# Mutations in a minibinder against a zincin-like metallopeptidase toxin domain

The target was a zincin-like metallopeptidase toxin domain-containing protein from Flavobacteriales.

Target sequence: MEKILDEVFGFGDEVADHALTPAEKRVKDKNRRGQEKYERKNKKYSPDNIKGDGVLGGKVLSEADIEDWAKVLRKKFGTSLKKVDKFEDPRALAQFDPNTNTILYKENVTEYLMAHEHYHAEEMYHLGFDEYVKDAPLSNVLERDFTSENWQRLYKREKYVYDKLLKSAKDFNLNGDELNHAFYYFDGKILLELEKRKIKIPKM

Starting minibinder: MTRKEVYLEHLKKLEEAGKAFKSPKIKKVFEKILKKLRKAIEKYKGPKDEEIVKLFWKLHALLSFLVINKDDLKEEAEKQ

This is the structural model for those sequences.
Amino acid sequence: MEKILDEVFGFGDEVADHALTPAEKRVKDKNRRGQEKYERKNKKYSPDNIKGDGVLGGKVLSEADIEDWAKVLRKKFGTSLKKVDKFEDPRALAQFDPNTNTILYKENVTEYLMAHEHYHAEEMYHLGFDEYVKDAPLSNVLERDFTSENWQRLYKREKYVYDKLLKSAKDFNLNGDELNHAFYYFDGKILLELEKRKIKIPKM
Amino acid sequence: MTRKEVYLEHLKKLEEAGKAFKSPKIKKVFEKILKKLRKAIEKYKGPKDEEIVKLFWKLHALLSFLVINKDDLKEEAEKQ
């Protein structure tokens, strides 16, 4: 990963830097800083934050940003935002709760985390509650006991989000590690389980 | 669908996203990596194909150049 980023952005290549505008250099530096934090911690897709920065080196939303986002979510999907101190799953960074149509977030939520949950809310708005939760695993079911339909529903949910983040890449200030995080959920976790278990990959 | 078909679908979505690049230099690099990714997907080796994953990650990093937000532009102007 470190060498790939160096090759793409010319990390340590001074020629590539002087061909960029100052604004483009800042975008390059944000990507490099995010990657360096990730690699310095020696953790793949770790949610660790460095003080002053958001998860994965992302842009932390201000209170005003969150208020604006809440207005958009309410208008488009009837979705609410709720700040929480802790999640039931301590590994969770943000969460969309279909039962309450609510995005749950913690202090220092990033634009990526909000966008990720925004697209889960969008999918439910389009499908409706019953179709969105149909075949999804119940909260008390262990992963080893998921049915083929459970895995396929989870695949569809995370693929929907990744596809929407790619389509809206020009609209959000996301870095490469944030998009890699979204990619990992469906490719490195769910799609791998589908292939391992010989479950048919559904069409969207 | 096969995993190869899923990857080809995402390659096409990345290609579409890259049409919005304004910098010719960045767009050229992005297109070069897309070609490498297509070749790697055509040679698909199975789950955990490291070459394919690394190429997706390069393309994701390049997509951040689609957004030069007001804060970046504002700071650039103040440094002149």

All structures and outcomes described here were predicted by a model, and none was measured experimentally.

Step 1. R3N/V29R/W57Y changed the starting design, in which R3, in helix 1, formed salt bridges with target D187 and E195. V29, in helix 2, had no lasting contact, and W57, in helix 3, lay against target N180. The variant was a far poorer predicted binder and was dropped. N3 hydrogen-bonded to target E195, R29 reached target N42, and Y57 touched target N180 and F183. Losing the salt bridges was a plausible cause, although the mutations were not separated.

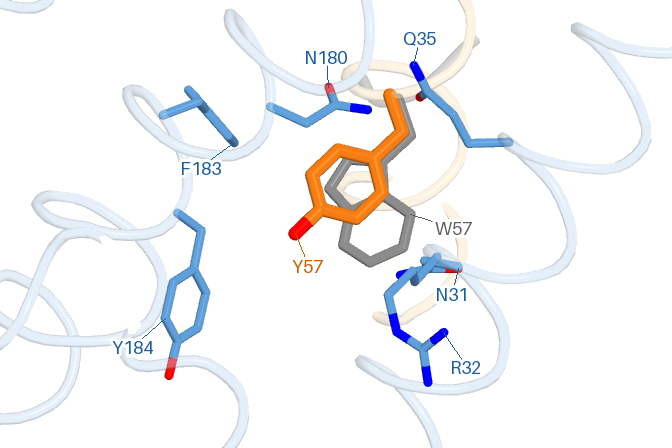
W57Y near target N180 and F183, with the old binder overlaid on the new pose, the old side chain gray, the new one orange and target residues blue. Only one of the repeated predictions is pictured each time, with dashes for its possible hydrogen bonds; some don't hold up in repeat predictions, and the text doesn't count them.

Step 2. D72E lengthened an acidic side chain in helix 4 that had no regular partner on the target. This gave a poorer predicted binder, and the starting design was retained. E72 found no partner either, while the binder shifted and its P47 left target L192. The local contacts did not explain the decline.

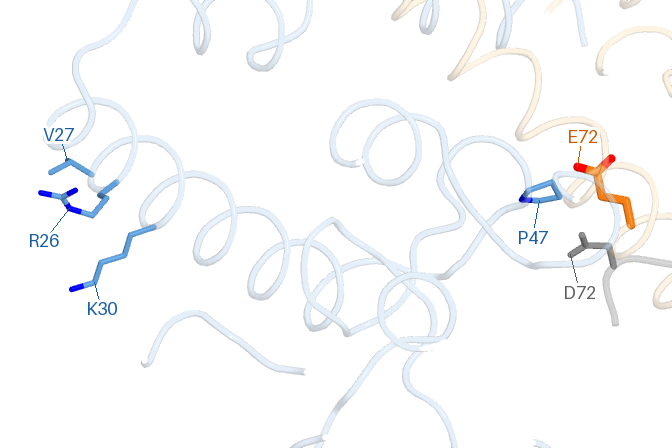
D72E with target R26, V27 and K30.

Step 3. K58R replaced a helix 3 lysine that did not engage the target. The result was a poorer predicted binder and was set aside. R58 lay against target F11 and formed a salt bridge with target E14. These looked favorable, so the accompanying shift in pose may have cost more than they contributed.

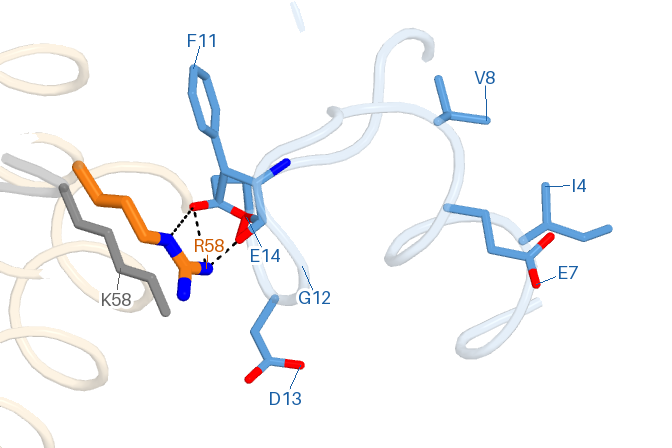
K58R with target V8, F11 and E14.

Step 4. P47G/K48E/V53A altered the loop before helix 3 and the helix itself. P47 had rested on target L192, K48 had grazed the same residue, and V53 had grazed target D187. The variant was a better predicted binder and became the working design. The backbone of G47 hydrogen-bonded to target E195, E48 took over the contact with L192, and A53 stood clear. Binder W57 also gained a hydrogen bond to target D177. Exchanging rigid proline for flexible glycine may have let the loop settle, but no mutation could be credited alone.

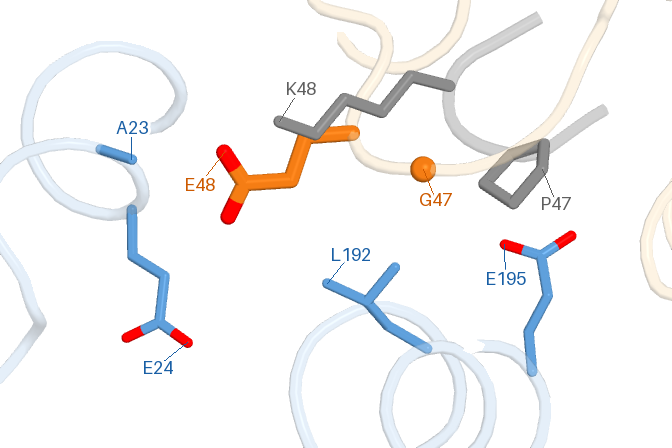
P47G/K48E with target L192 and E195.

Step 5. L62Y put a larger, aromatic residue at a helix 3 position with no lasting target contact. It was neither a better nor a poorer predicted binder to any clear degree, and was not kept. Y62 hydrogen-bonded to the target backbone at D13 and V15. Binder E9 also moved near the like-charged target D163, which may have offset the gain.

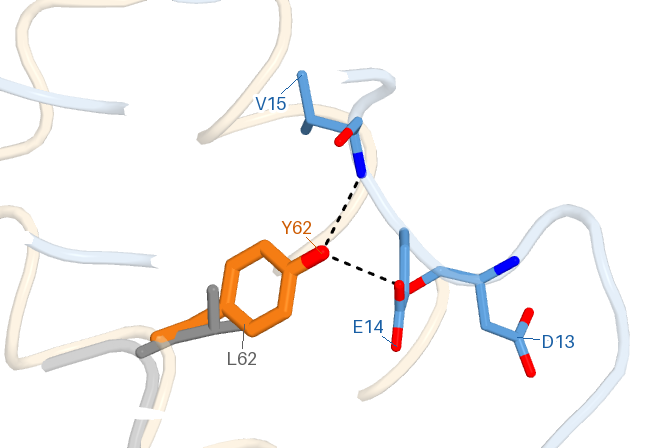
L62Y with target D13, E14 and V15, the old binder overlaid on the new pose.

Step 6. M1F/E9D/D72N came next. M1 had lain against target I201 and K203, with a backbone-to-backbone hydrogen bond to I201. E9 had formed a salt bridge with target K159, and D72 had been unpaired. A far poorer predicted binder resulted, leaving the working design unchanged. D9 kept the salt bridge, and N72 only brushed target A23 and R26. F1 kept the packing but lost the backbone bond, and binder G47 lost its bond to target E195. Weaker anchoring at this end of the interface was one possible cause.

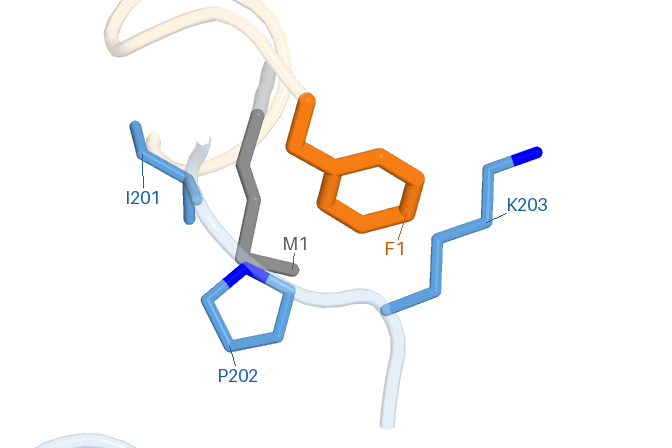
M1F with target I201, P202 and K203.

Step 7. E50K/S64D/D72N changed two acidic residues without target partners, along with S64 in helix 3, which touched target N175 and hydrogen-bonded to the backbone of G176. The combination was a poorer predicted binder and was discarded. D64 kept both interactions and added a hydrogen bond to target Q35, N72 touched target D171, and K50 stayed free. A charge at the formerly neutral position 64 may have been costly to bury, though the contacts gave no clear explanation.

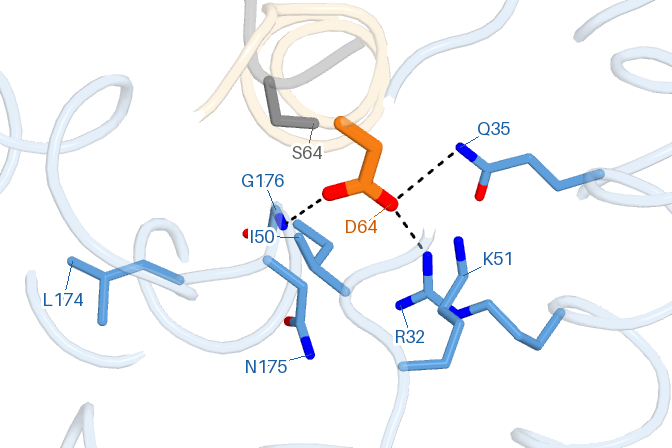
S64D with target Q35, N175 and G176.

Step 8. V6Y/E50W/W57Q added aromatic rings at two positions and removed one at another. V6 had touched target L191, E50 had been free, and W57 had lain against target G34, Q35 and N180 while hydrogen-bonding to D177. The working design stayed, as this was a poorer predicted binder. Y6 reached target F186 as well as L191, and W50 met target K30 and G34, but Q57 retained only N180. Binder E9 also lost its salt bridge. The new rings perhaps could not make up for these losses.

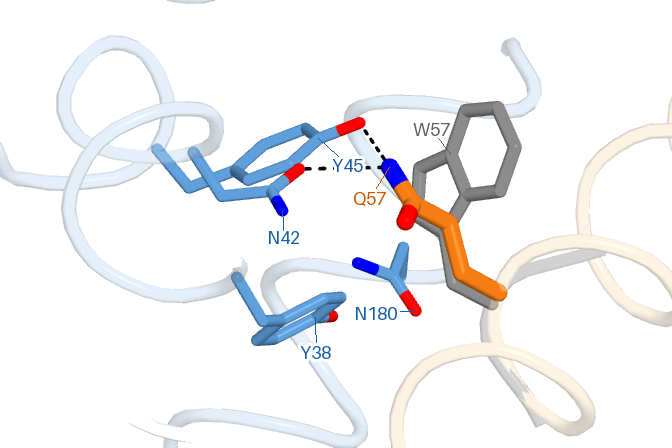
W57Q with target Y38, N42 and N180, the old binder overlaid on the new pose.

Step 9. I68L swapped isomers in the loop after helix 3, where I68 had rested against target A169 and K170. The variant was about as good a predicted binder as the working design and was not adopted. L68 made no lasting contact, suggesting that the isoleucine's packing contributed little.

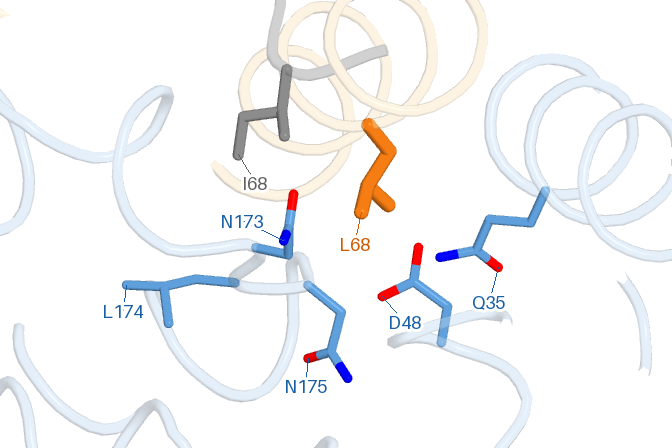
I68L with target N173, L174 and N175, the old binder overlaid on the new pose.

Step 10. I68Y replaced the same isoleucine, beside target A169 and K170, with a polar aromatic residue. Again the result was a comparable predicted binder, and I68 stayed. Y68 only skimmed target N173, while binder K13 and A17 gained contacts with target D163 and L166, respectively. Position 68 appeared tolerant of changes in shape.

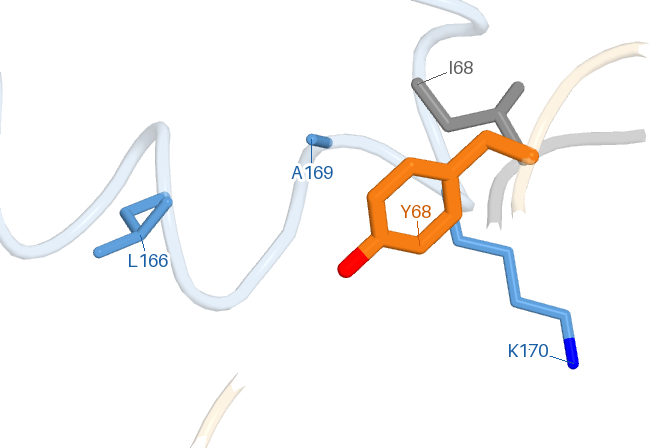
I68Y with target L166, A169 and K170, the old binder overlaid on the new pose.

Step 11. R3F/K25R/F65L removed the arginine that paired with target D187 and E195 and lay along L191 and L192. Neither K25 nor F65 had a regular partner. This was a far poorer predicted binder and was rejected. F3 sat among target L191, L194, E195 and I201 without salt bridges, and binder M1 lost its hold on target I201 and K203. R25 and L65 remained free. Together with step 1, this suggested that position 3 needed its positive charge, although both variants carried other mutations.

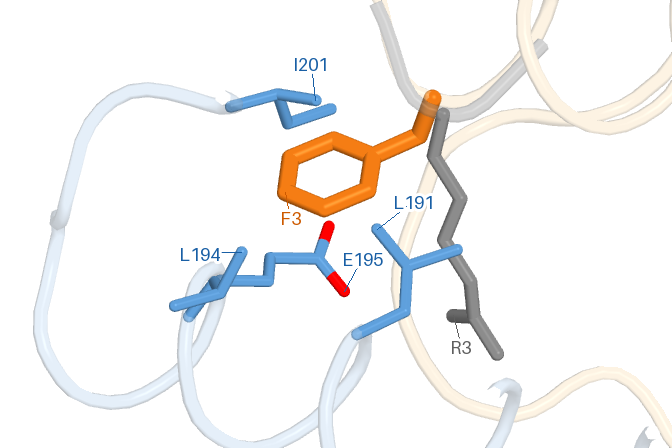
R3F with target L191, L194, E195 and I201, the old binder overlaid on the new pose.

Step 12. K70Q neutralized a helix 4 lysine that just reached target K170. It produced an essentially equivalent predicted binder and was not carried forward. Q70 made no lasting contact, and binder H10 traded target K159 and F186 for F183 and a hydrogen bond to Y162. Any repulsion between the lysines had probably been minor.

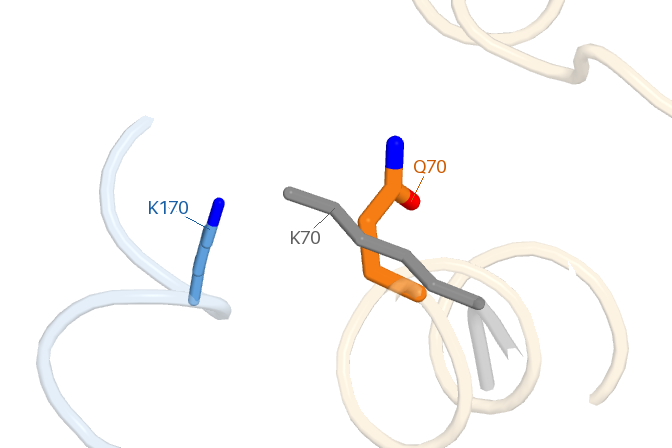
K70Q with target K170.

Step 13. Y44F/A53R/F65Y removed the hydroxyl of loop residue Y44, which had hydrogen-bonded to target E195, and enlarged two helix 3 residues that had no target partners. The outcome was a poorer predicted binder, so the working design stood. F44 lost contact, while R53 met target Y184 and Y65 met target V27. The missing hydrogen bond may have mattered, but it was not tested alone.

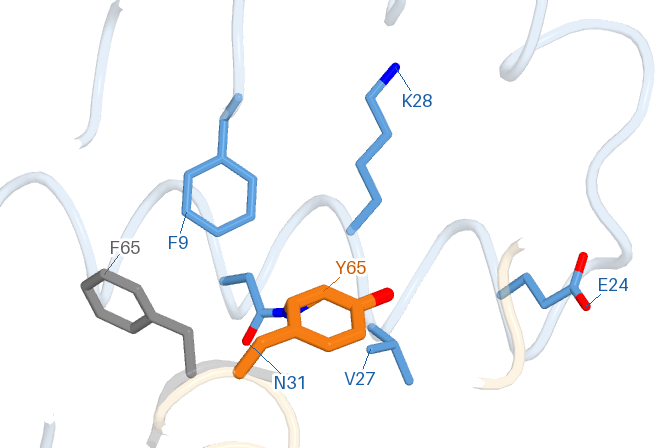
F65Y with target F9, E24, V27 and K28, the old binder overlaid on the new pose.

Step 14. E48M made the loop residue resting on target L192 hydrophobic. This single change yielded a poorer predicted binder and was dropped. M48 lay against target Y184 and G188 instead, and binder R3 also left L192. Methionine might seem the natural partner for leucine, but here it apparently favored another site and drew the loop away.

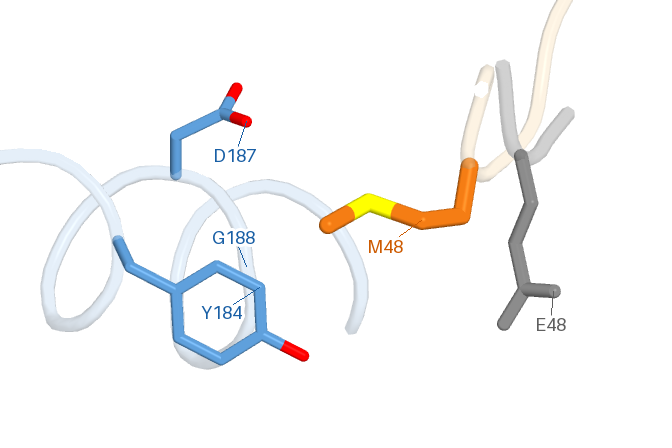
E48M with target Y184, D187 and G188, the old binder overlaid on the new pose.

Step 15. L14F/F65W/D72E enlarged L14, which touched target L166 from helix 1, and the unpartnered F65 and D72. The variant was much the same as a predicted binder and was not kept. F14 only grazed target Y162, and W65 and E72 stayed free. Binder S64 gained a hydrogen bond to the backbone of target L174, possibly compensating for the lost packing. D72E had been unfavorable alone in step 2, so its effect may have depended on the other residues present.

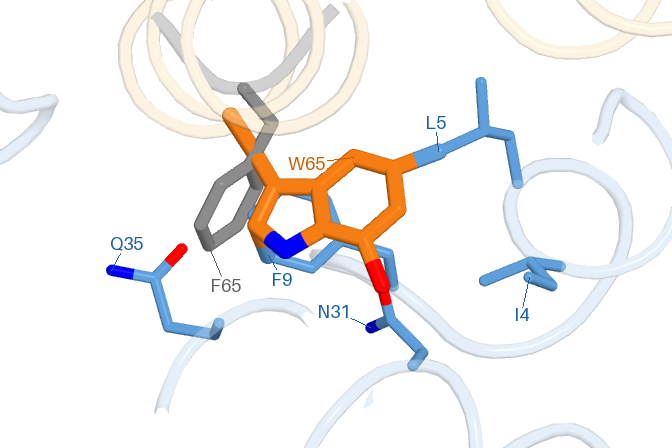
F65W with target F9, N31 and Q35, the old binder overlaid on the new pose.

Step 16. K13I replaced a helix 1 lysine that formed a salt bridge with target D163 but also sat near the like-charged target K159. The mutation made a better predicted binder, which became the working design. I13 nestled against target D163, L166 and K167, and in the adjusted pose binder V6 reached target F186 and binder L63 reached target A169. Hydrophobic packing and relief from repulsion probably outweighed the lost salt bridge.

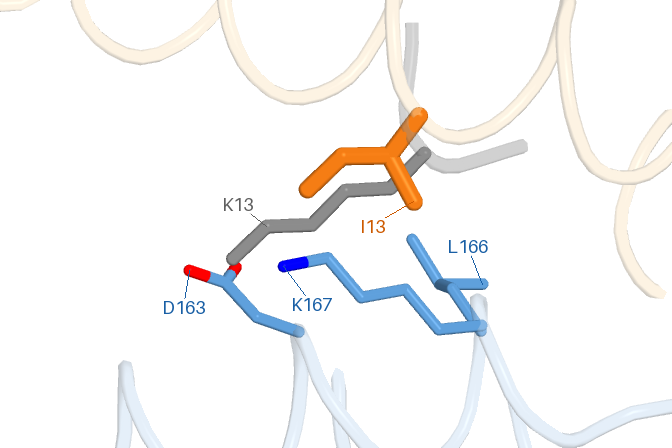
K13I with target D163, L166 and K167.

Step 17. K36F put an aromatic ring on helix 2, in place of a lysine with no lasting target contact. The variant was a far poorer predicted binder and was discarded. F36 lay against target F9, but the binder adopted a different pose. The new hydrophobic patch may have favored a competing, less suitable arrangement.

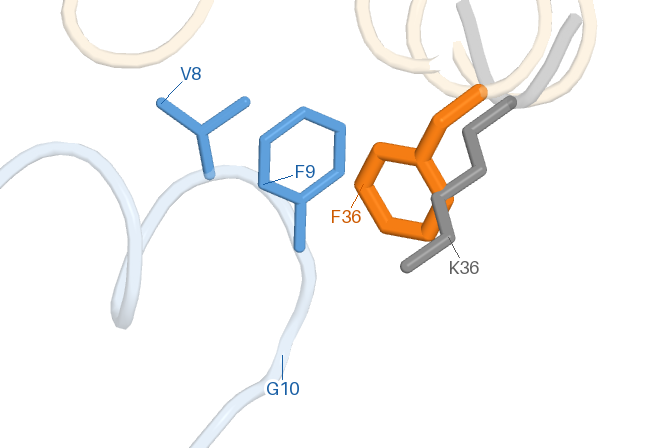
K36F with target V8, F9 and G10.

The best design overall was the one from step 16, carrying K13I/P47G/K48E/V53A. It was a far better predicted binder than the starting design, and its interface was modelled with confidence.

Final sequence: MTRKEVYLEHLKILEEAGKAFKSPKIKKVFEKILKKLRKAIEKYKGGEDEEIAKLFWKLHALLSFLVINKDDLKEEAEKQ

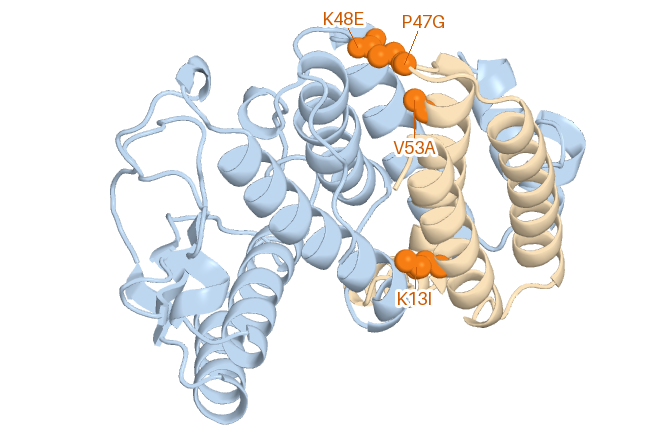
The final complex, with the target pale blue, the binder pale orange and side chains that differ from the start as orange spheres.

The predictions favored a binder whose helices 1 and 3 covered the target surface from K159 to K203. At the binder's N-terminus, they favored M1 pairing its backbone with target I201, and arginine at position 3 bridging target D187 and E195. Along helix 1, they favored polar partners for charged target residues (Y7 for D187, E9 for K159 and H10 for D163), followed by aliphatic I13 and L14 against target L166. In the loop, the preferred combination was glycine at 47, bonded to target E195, and glutamate at 48, beside target L192.

On helix 3, the best model placed aromatic F56, W57 and H60 around target F183, with H60 hydrogen-bonding to target Y162 and N180, and nonpolar L63, L66 and V67 near target A169 and K170. Binder F65 lay against target F9 and V27, and acidic D72 and E75 paired with target R26, although these contacts appeared without those residues being mutated. Binder positions 62, 68 and 70 tolerated the substitutions tried.

The predictions disfavored arginine at 58, methionine at 48 and especially phenylalanine at 36, even though each made new contacts. Replacing R3 or W57 also looked unfavorable, on evidence from combined mutations only.